# Fitting an antibody to a polar, acidic surface

How does an antibody grip a surface that water already solvates well? That was the problem posed by this site on an iron-only hydrogenase system regulator from Bacteroidota. It offered a glutamate-rich helix, a short loop with exposed backbone, and strands carrying both kinds of charge. Covering such groups costs them their water, and a binder has to repay that cost.

The target sequence, possibly one domain of the protein: MKETRIIGLLIRDRIKEAGKLQLTLSKHAHLIKSRLGFHELSENTCSRMGFVILHLSGKPEEWQAFETEISEIGGVEMQKMSFEL

The starting antibody Fv: VH: DVQLQESGPSLVKPSQTLSLTCSVTGDSIKGKTWSWIRKFPGNRLEYMGYVKYSGDAEYNPSLKSRISITRDTSKNQYYLDLNSVTTEDTATYYCANYVLDYWGQGTLVTVSA VL: DIVLTQSPATLSVTPGNSVSLSCRASQSVGSELHWYQQKSHESPRLLIKFIDILESGIPSRFSGSGSGTDFTLSINSVETEDFGMYFCQQGFSYPLTFGGGTKLEIK

Backbone model:
Amino acid sequence: MKETRIIGLLIRDRIKEAGKLQLTLSKHAHLIKSRLGFHELSENTCSRMGFVILHLSGKPEEWQAFETEISEIGGVEMQKMSFEL
Amino acid sequence: DVQLQESGPSLVKPSQTLSLTCSVTGDSIKGKTWSWIRKFPGNRLEYMGYVKYSGDAEYNPSLKSRISITRDTSKNQYYLDLNSVTTEDTATYYCANYVLDYWGQGTLVTVSA
Amino acid sequence: DIVLTQSPATLSVTPGNSVSLSCRASQSVGSELHWYQQKSHESPRLLIKFIDILESGIPSRFSGSGSGTDFTLSINSVETEDFGMYFCQQGFSYPLTFGGGTKLEIK
């Protein structure tokens, strides 16, 4: 009946990008049903990389507005999934 | 109202670089993301990529070794460079906003010897 | 890449009649299916976004439907200004892709 949206974010440098990303997430907090953030614990060349998974409420147009703002953040890659409920 | 206008050469020789400019009026490109799309003679549309205001860009994988999309914030313009063109790159080239609801008029570029 | 297959390639109609244009995706695109109109010597114009939401300024005779992989653009009582090319476009998976188009022409 209703589509649900899940967004995955890859943050290339989570220390550098944390401020702008957090501001964007706060601006759209009404759309975010749940979020999961994590980073790799093992040593590697990309130790500052972070990952965020977001489950969104709302409507496709609201998702588009949010995703457009995310797309404007440097060093952040986004993938999206949709499921019908 | 936002207006987008493509400009550049209408004829390019094979192996050269195709370079186009998109001029944006009626709105600023600050904080926004802009796209290039092309339409081949057989009515096939291809999304080419976009550039963020930060200068970061994402490209269609089919073009990523040949394409560069950049911007100049002081001129309110963004640009397409497509290297090593062939006759298969003959198309009408459009600039558009990120969500593809504002399009330029399009400019036909012919690649021929 | 997600392939969008439009049918028919050409659709001839007498003004006043209604038509439906088909778009089928090679995999689910969720609600990220949009429809564009392109008339001769013009740029594409967004008609319908997210399957069934009319863009501002688009006549109510246009409507969209479908889900998952099968989508339809319907034009109720076609007018002479409606003739031209129609494209579907998916915004779900990068790179974004377009259908091959349906030409709507006068019968």
């Amino acid at each position: 009946m209703k589509e649900t949206r899940i967004i995955g974010l890859l943050i290339r440098d989570r220390i550098k990008e944390a401020g702008k990303l957090q501001l964007t997430l706060s601006k759209h907090a009404h759309l975010i049903k749940s979020r999961l953030g994590f980073h790799e614990l093992s040593e590697n060349t990309c130790s500052r990389m972070g990952f965020v998974i977001l489950h969104l409420s709302g409507k496709p147009e609201e998702w588009q507005a949010f995703e457009t703002e995310i797309s404007e953040i440097g060093g952040v890659e986004m993938q999206k999934m949709s499921f019908e409920l | 109202d936002v207006q987008l206008q493509e400009s550049g050469p209408s004829l390019v020789k094979p192996s050269q670089t195709l370079s186009l400019t998109c001029s944006v009026t009626g709105d600023s490109i600050k904080g926004k993301t802009w796209s290039w799309i092309r339409k081949f003679p057989g009515n096939r549309l291809e999304y080419m990529g976009y550039v963020k205001y930060s200068g970061d860009a994402e490209y269609n994988p089919s073009l990523k070794s040949r394409i560069s999309i950049t911007r100049d914030t002081s001129k309110n313009q963004y640009y397409l460079d497509l290297n090593s063109v062939t006759t298969e790159d003959t198309a009408t080239y459009y600039c558009a906003n990120y969500v593809l609801d504002y399009w330029g008029q399009g400019t036909l570029v012919t690649v021929s010897a | 890449d997600i392939v969008l297959t439009q049918s028919p390639a050409t659709l001839s109609v007498t003004p006043g009649n209604s038509v439906s244009l088909s778009c089928r995706a090679s995999q689910s695109v969720g609600s990220e299916l949009h429809w564009y109109q392109q008339k001769s010597h013009e740029s594409p114009r967004l008609l319908i976004k997210f399957i069934d939401i009319l863009e501002s300024g688009i006549p109510s005779r246009f409507s969209g439907s479908g889900s998952g992989t099968d989508f339809t653009l319907s034009i109720n009582s076609v007018e002479t200004e409606d003739f031209g090319m129609y494209f579907c476009q998916q915004g779900f998976s990068y790179p974004l892709t377009f259908g091959g188009g349906t030409k709507l022409e006068i019968k």

Every structure here was modelled, and every effect on binding came from computation rather than experiment. Antibody residues are labelled heavy or light and numbered sequentially along each chain. Each round made replacements in the reference, the best design up to that point.

## Round 1: light F50G and light F92Y

Light F50 lay against P60, E61 and Q64 of the target helix, and light F92 against K80, M81 and S82 of a target strand. Changing them to glycine and tyrosine was predicted to weaken binding greatly. The model found no reliable placement for the variant. Deleting a whole ring seemed a likelier cause than adding a hydroxyl, but the two were not separated.

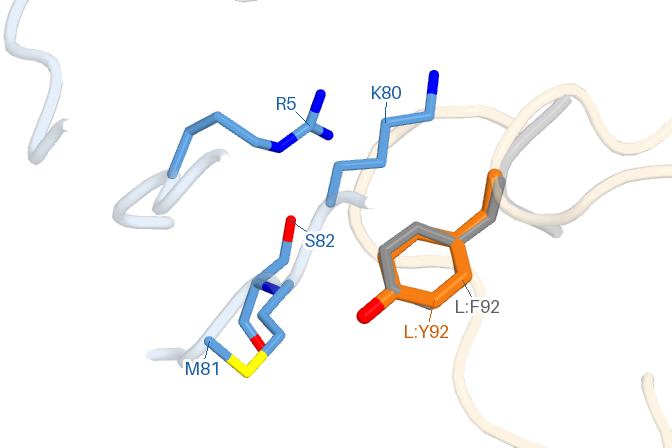
Light F92Y is overlaid on the earlier design's pose, with the old side chain gray, the new one orange, and target R5, K80, M81 and S82 blue. In every panel, a dashed line is a polar contact in that particular model; the description keeps to bonds found in a majority of the models.

## Round 2: heavy G31N and light F50S

Heavy G31, which only grazed target E72, became asparagine, while serine replaced the light F50 ring on the helix. This variant was expected to be a much weaker binder, and its position was uncertain. Serine was probably too small and polar to cover target P60, although the asparagine may have contributed.

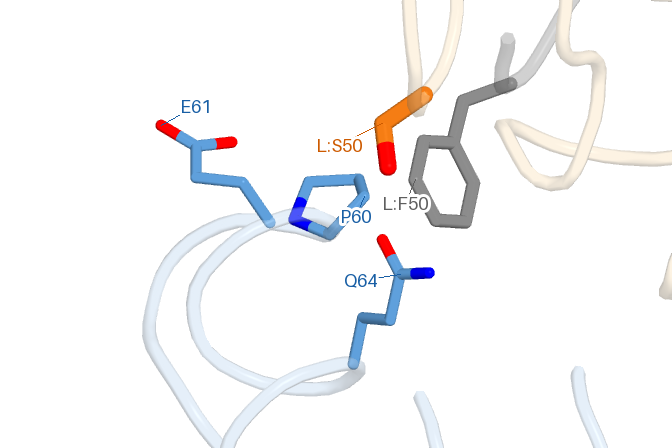
Light F50S is shown with target P60, E61 and Q64.

## Round 3: light S31T

Light S31 hydrogen-bonded to target E3 through both backbone and side chain. Threonine in its place was expected to hurt. No dependable pose emerged, but since threonine keeps the hydroxyl, its extra methyl may have disturbed the bonding geometry.

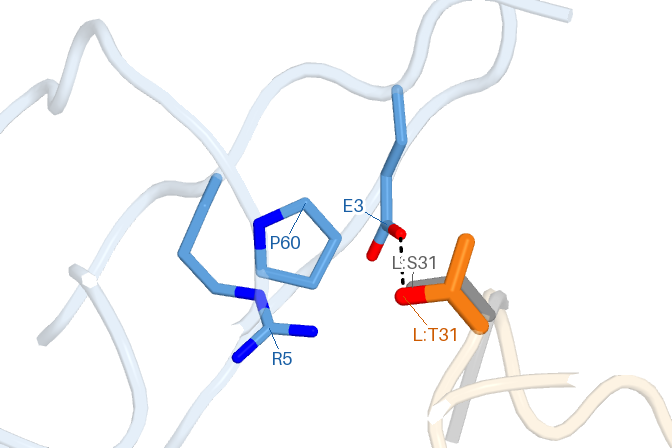
Light S31T is shown with target E3, R5 and P60.

## Round 4: light S31R

The same serine next became arginine, putting a positive charge near its partner, target E3. The prediction was for much weaker binding, with no trustworthy contacts to inspect. Together with the threonine result, this suggested a spot suited to a small hydrogen-bonding residue, where opposite charge could not make up for bulk.

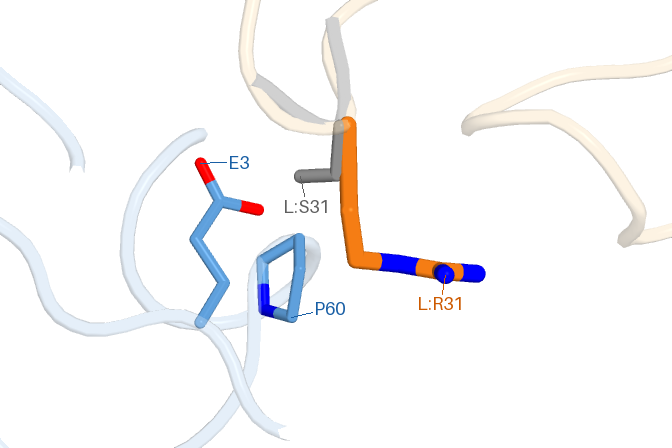
Light S31R appears beside target E3 and P60.

## Round 5: heavy K52R and heavy S54D

Heavy K52 rested on target S71 and hydrogen-bonded to the backbone of S71 and I73, while heavy S54 just brushed target G74. Arginine and aspartate at these positions were predicted to weaken binding sharply. The complex could not be modelled with confidence. Arginine's broad tip may not have fitted where lysine's did, or aspartate may have been repelled by backbone oxygens.

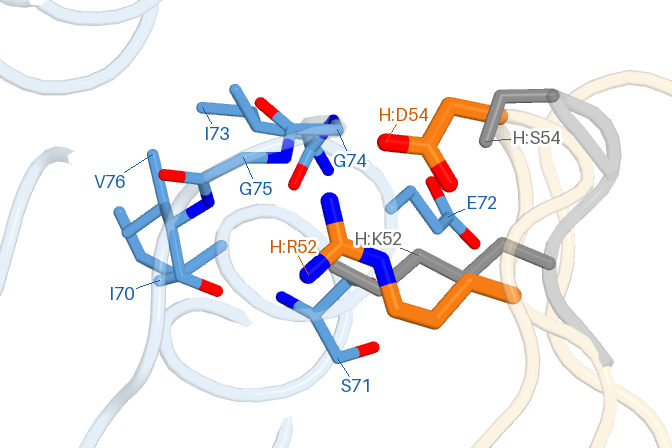
Heavy K52R and S54D are overlaid on the earlier pose, beside target I70 through V76.

## Round 6: heavy Y98A

Heavy Y98 lay across T68 and S71 of the target helix. With alanine there, the antibody was expected to be a weaker binder. Its placement was unresolved, but a methyl group presumably could not cover what the ring had. The starting design was still the reference.

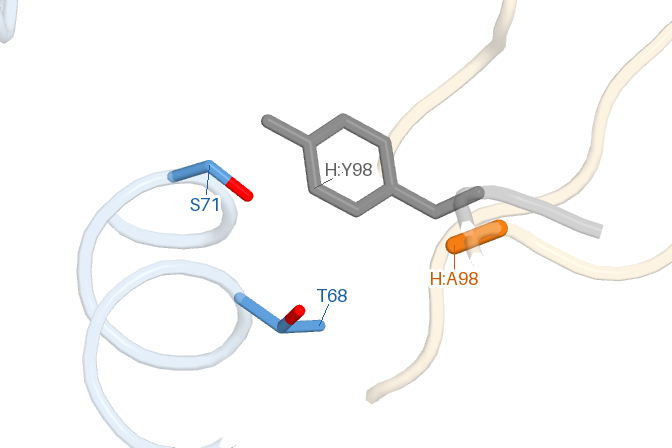
Heavy Y98A is shown with target T68 and S71.

## Round 7: heavy Y53G and light F50L

Heavy Y53, which had no lasting contact with the target, became glycine. Light F50, on target P60, E61 and Q64, became leucine. The pair was predicted to strengthen binding, and both replacements entered the reference.

Leucine kept the ring's partners, and the glycine made no steady contact. Elsewhere, light S31 now reached target P60, and heavy V99 reached target T68. A smaller hydrophobic residue may have let the helix settle closer, though this round could not divide the credit.

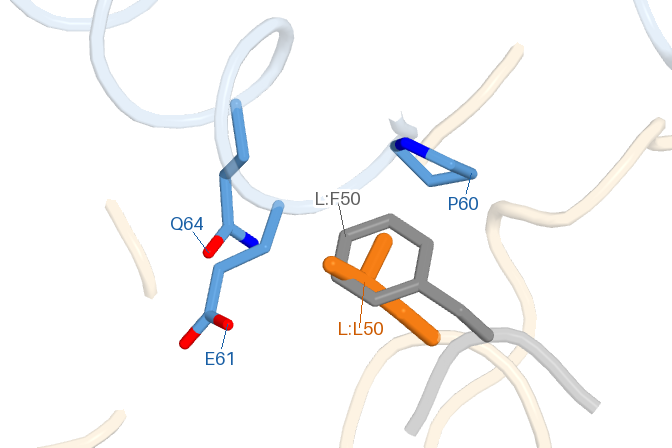
Light F50L is shown against target P60, E61 and Q64.

## Round 8: heavy K52F

In the new reference, heavy K52 hydrogen-bonded to the backbone of target S71, I73 and V76. Replacing it with phenylalanine was expected to hurt badly, and the model settled on no clear arrangement. Carbonyl oxygens at the end of a helix welcome a positive donor, and a phenyl ring would probably have covered them with nothing to offer.

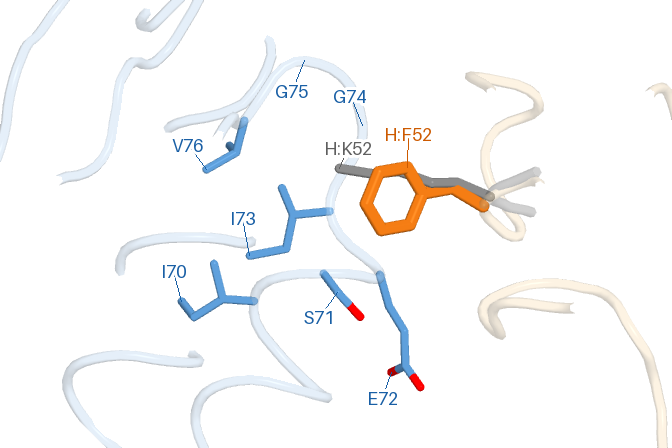
Heavy K52F is superimposed on the earlier pose, with target I70 through V76.

## Round 9: heavy V99N

Heavy V99, in contact with target Q64 and T68, became asparagine. The result was expected to be a stronger binder and became the reference. Asparagine still leaned on Q64 and now hydrogen-bonded to T68. This replacement came alone, so the gain belonged to it, most likely because it gave the target's hydroxyl a polar partner.

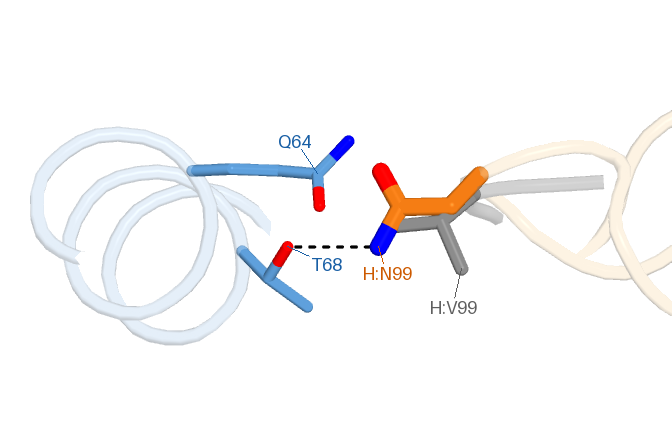
Heavy V99N is shown with target Q64 and T68.

## Round 10: heavy K52W and heavy N99H

Tryptophan replaced the backbone-binding heavy K52, and histidine replaced heavy N99, the partner of target Q64 and T68. Together they were predicted to weaken binding severely, and no credible pose remained. Losing lysine could have been enough, as round 8 suggested, so little could be learned about histidine.

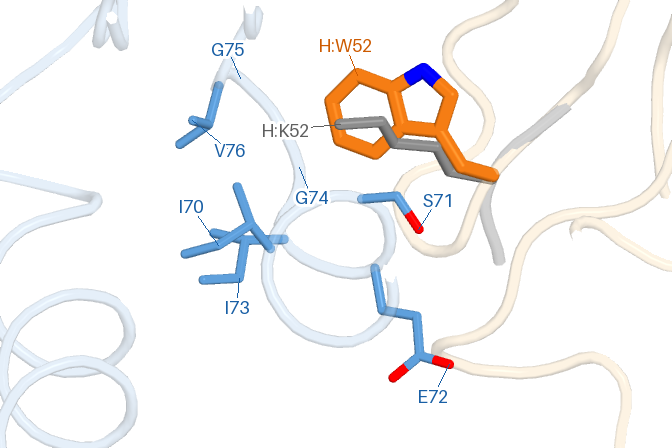
Heavy K52W is overlaid on the earlier pose, near target I70 through V76.

## Round 11: heavy D56S and light L50I

Heavy D56 touched target G74 and hydrogen-bonded to the backbone of G75, while light L50 covered target P60, E61 and Q64. Changing them to serine and isoleucine was expected to hurt. Isoleucine kept the same neighbours, but serine lost the hydrogen bond and only skimmed G75. That loss was the more visible explanation, though isoleucine's different branching may also have mattered.

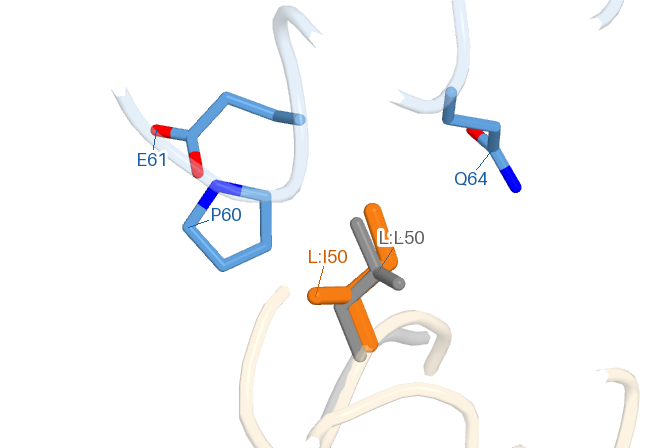
Light L50I appears with target P60, E61 and Q64.

## Round 12: light L50F

Light L50, on target P60, E61 and Q64, was returned to phenylalanine. This reversal was predicted to weaken binding. The ring touched the same residues, but light S31 lost its contact with target P60. Leucine thus had a modelled advantage of its own, perhaps because it left room for another residue to approach the helix.

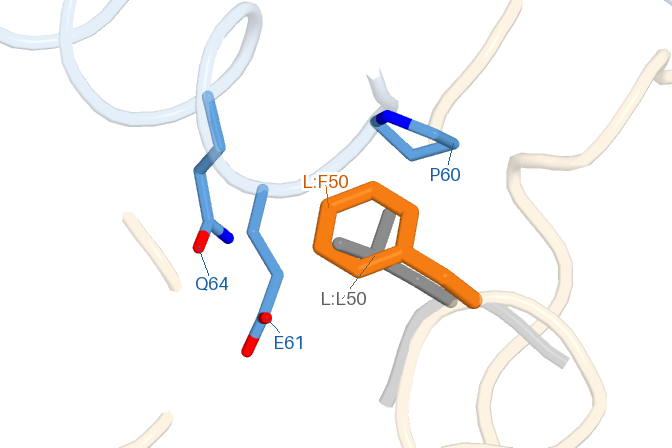
Light L50F is shown beside target P60, E61 and Q64.

## Round 13: light L50K and light F92M

Lysine replaced light L50 on the helix, and methionine replaced light F92 on target K80, M81 and S82. A far weaker binder was expected, and its contacts could not be assigned. Even with target E61 nearby, burying a charge against P60 may have been costly. Methionine's share was unknown.

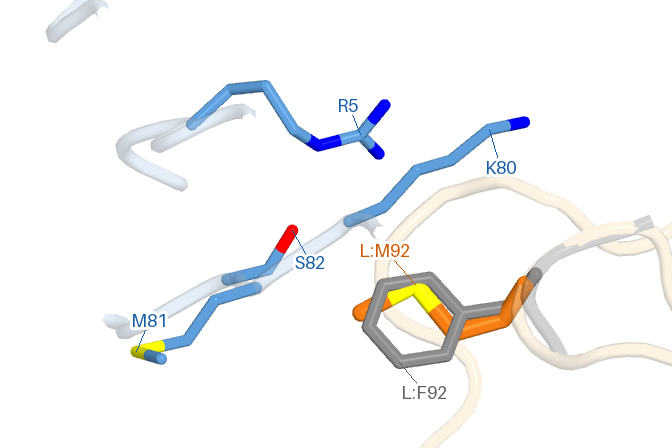
Light F92M is laid onto the earlier pose, with target R5, K80, M81 and S82.

## Round 14: heavy G31R and light L50S

Heavy G31, at the fringe of target E72, became arginine, and light L50, over target P60, E61 and Q64, became serine. These replacements were expected to hurt greatly, and the antibody had no well-defined position. As in round 2, lost hydrophobic cover was a plausible cause, but both rounds also removed the heavy-chain glycine.

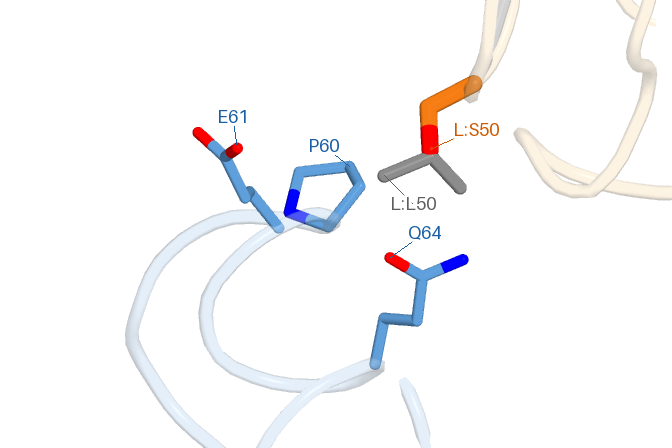
Light L50S is overlaid on the earlier pose, beside target P60, E61 and Q64.

## Round 15: heavy E58S and light F92W

Heavy E58 sat near the like charge of target E77, and light F92 lay along target K80, M81 and S82. Serine and tryptophan in their places were predicted to weaken binding. Serine removed the charge pairing and made no steady contact, while tryptophan kept the old partners and added target R5. Both changes looked favourable, so the contacts did not explain the result.

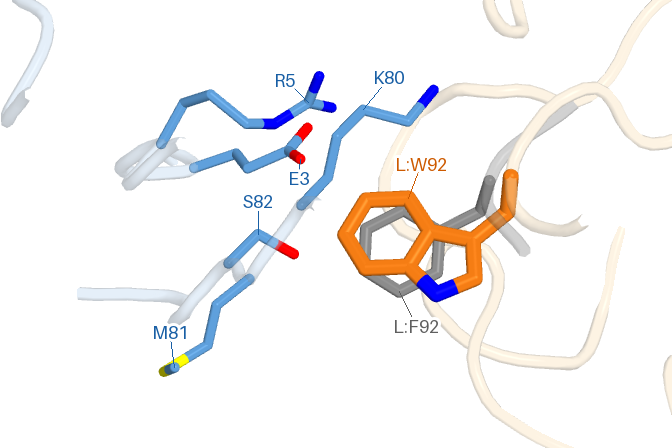
Light F92W is shown among target E3, R5, K80, M81 and S82.

## Round 16: heavy T33A

Heavy T33 hydrogen-bonded to the backbone of target S71. Alanine there was predicted to leave binding essentially unchanged, and it was not kept. It made only glancing contact with target S71 and E72, and heavy N99 lost touch with target Q64. The threonine's hydrogen bond was apparently worth little, perhaps no more than the bonds to water it displaced.

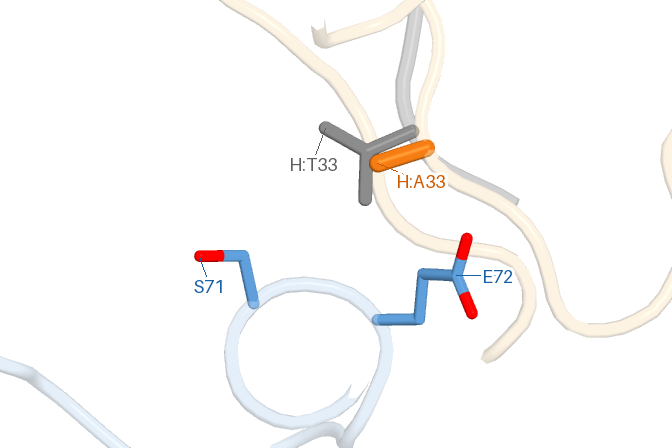
Heavy T33A is shown with target S71 and E72.

## Round 17: heavy T33V and light F92L

Heavy T33, bonded to the target S71 backbone, became valine, and light F92, on target K80, M81 and S82, became leucine. This variant was expected to be a stronger binder, and both replacements were kept.

Valine nestled against target S71 and E72, while leucine held K80 and S82 but released M81. A salt bridge between light K49 and target E61 also disappeared. A better nonpolar fit may have outweighed these losses, but neither replacement was tested alone.

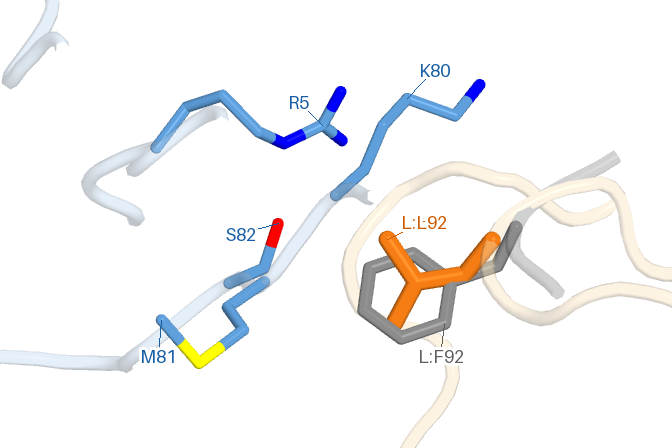
Light F92L is shown with target R5, K80, M81 and S82.

## What the predictions favoured

The best design carried heavy T33V, Y53G and V99N with light F50L and F92L, and was expected to be a much stronger binder than the start.

Its sequence: VH: DVQLQESGPSLVKPSQTLSLTCSVTGDSIKGKVWSWIRKFPGNRLEYMGYVKGSGDAEYNPSLKSRISITRDTSKNQYYLDLNSVTTEDTATYYCANYNLDYWGQGTLVTVSA VL: DIVLTQSPATLSVTPGNSVSLSCRASQSVGSELHWYQQKSHESPRLLIKLIDILESGIPSRFSGSGSGTDFTLSINSVETEDFGMYFCQQGLSYPLTFGGGTKLEIK

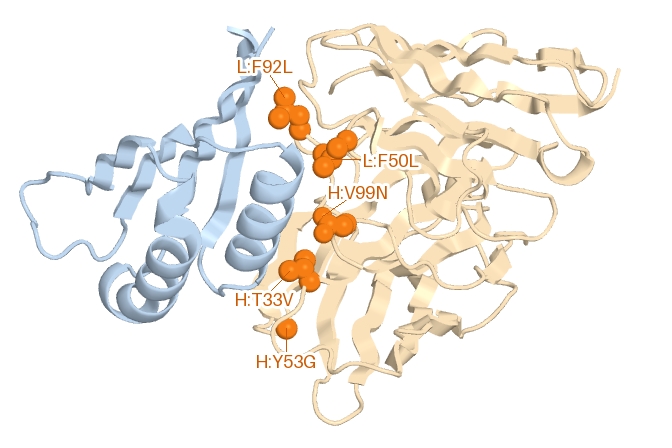
The final complex is shown with the target pale blue, the binder pale orange, and side chains that differ from the start as orange spheres.

Along the target helix, the predictions favoured well-fitted cover: leucine at light 50 over P60, E61 and Q64, a large side chain such as heavy Y98 over T68 and S71, and asparagine at heavy 99 to hydrogen-bond with T68. Valine at heavy 33 and leucine at light 92, on the strand, were favoured as a pair.

The polar anchors were best left in place, above all lysine at heavy 52 for the target's exposed backbone, serine at light 31 for target E3, and probably aspartate at heavy 56 for target G75. Light E32 formed salt bridges with target R5 and K80, and the backbone of light G91 bonded to K80, though neither position was varied.

The predictions argued against an aromatic ring at heavy 52, added bulk at light 31 and trimming heavy 98. Less directly, since they came in pairs, they also argued against arginine at heavy 52 and tiny or charged residues at light 50. On this acidic surface, no variant that introduced an arginine or lysine was expected to help. The modelled gains came with compact hydrophobic side chains and a well-placed hydrogen bond.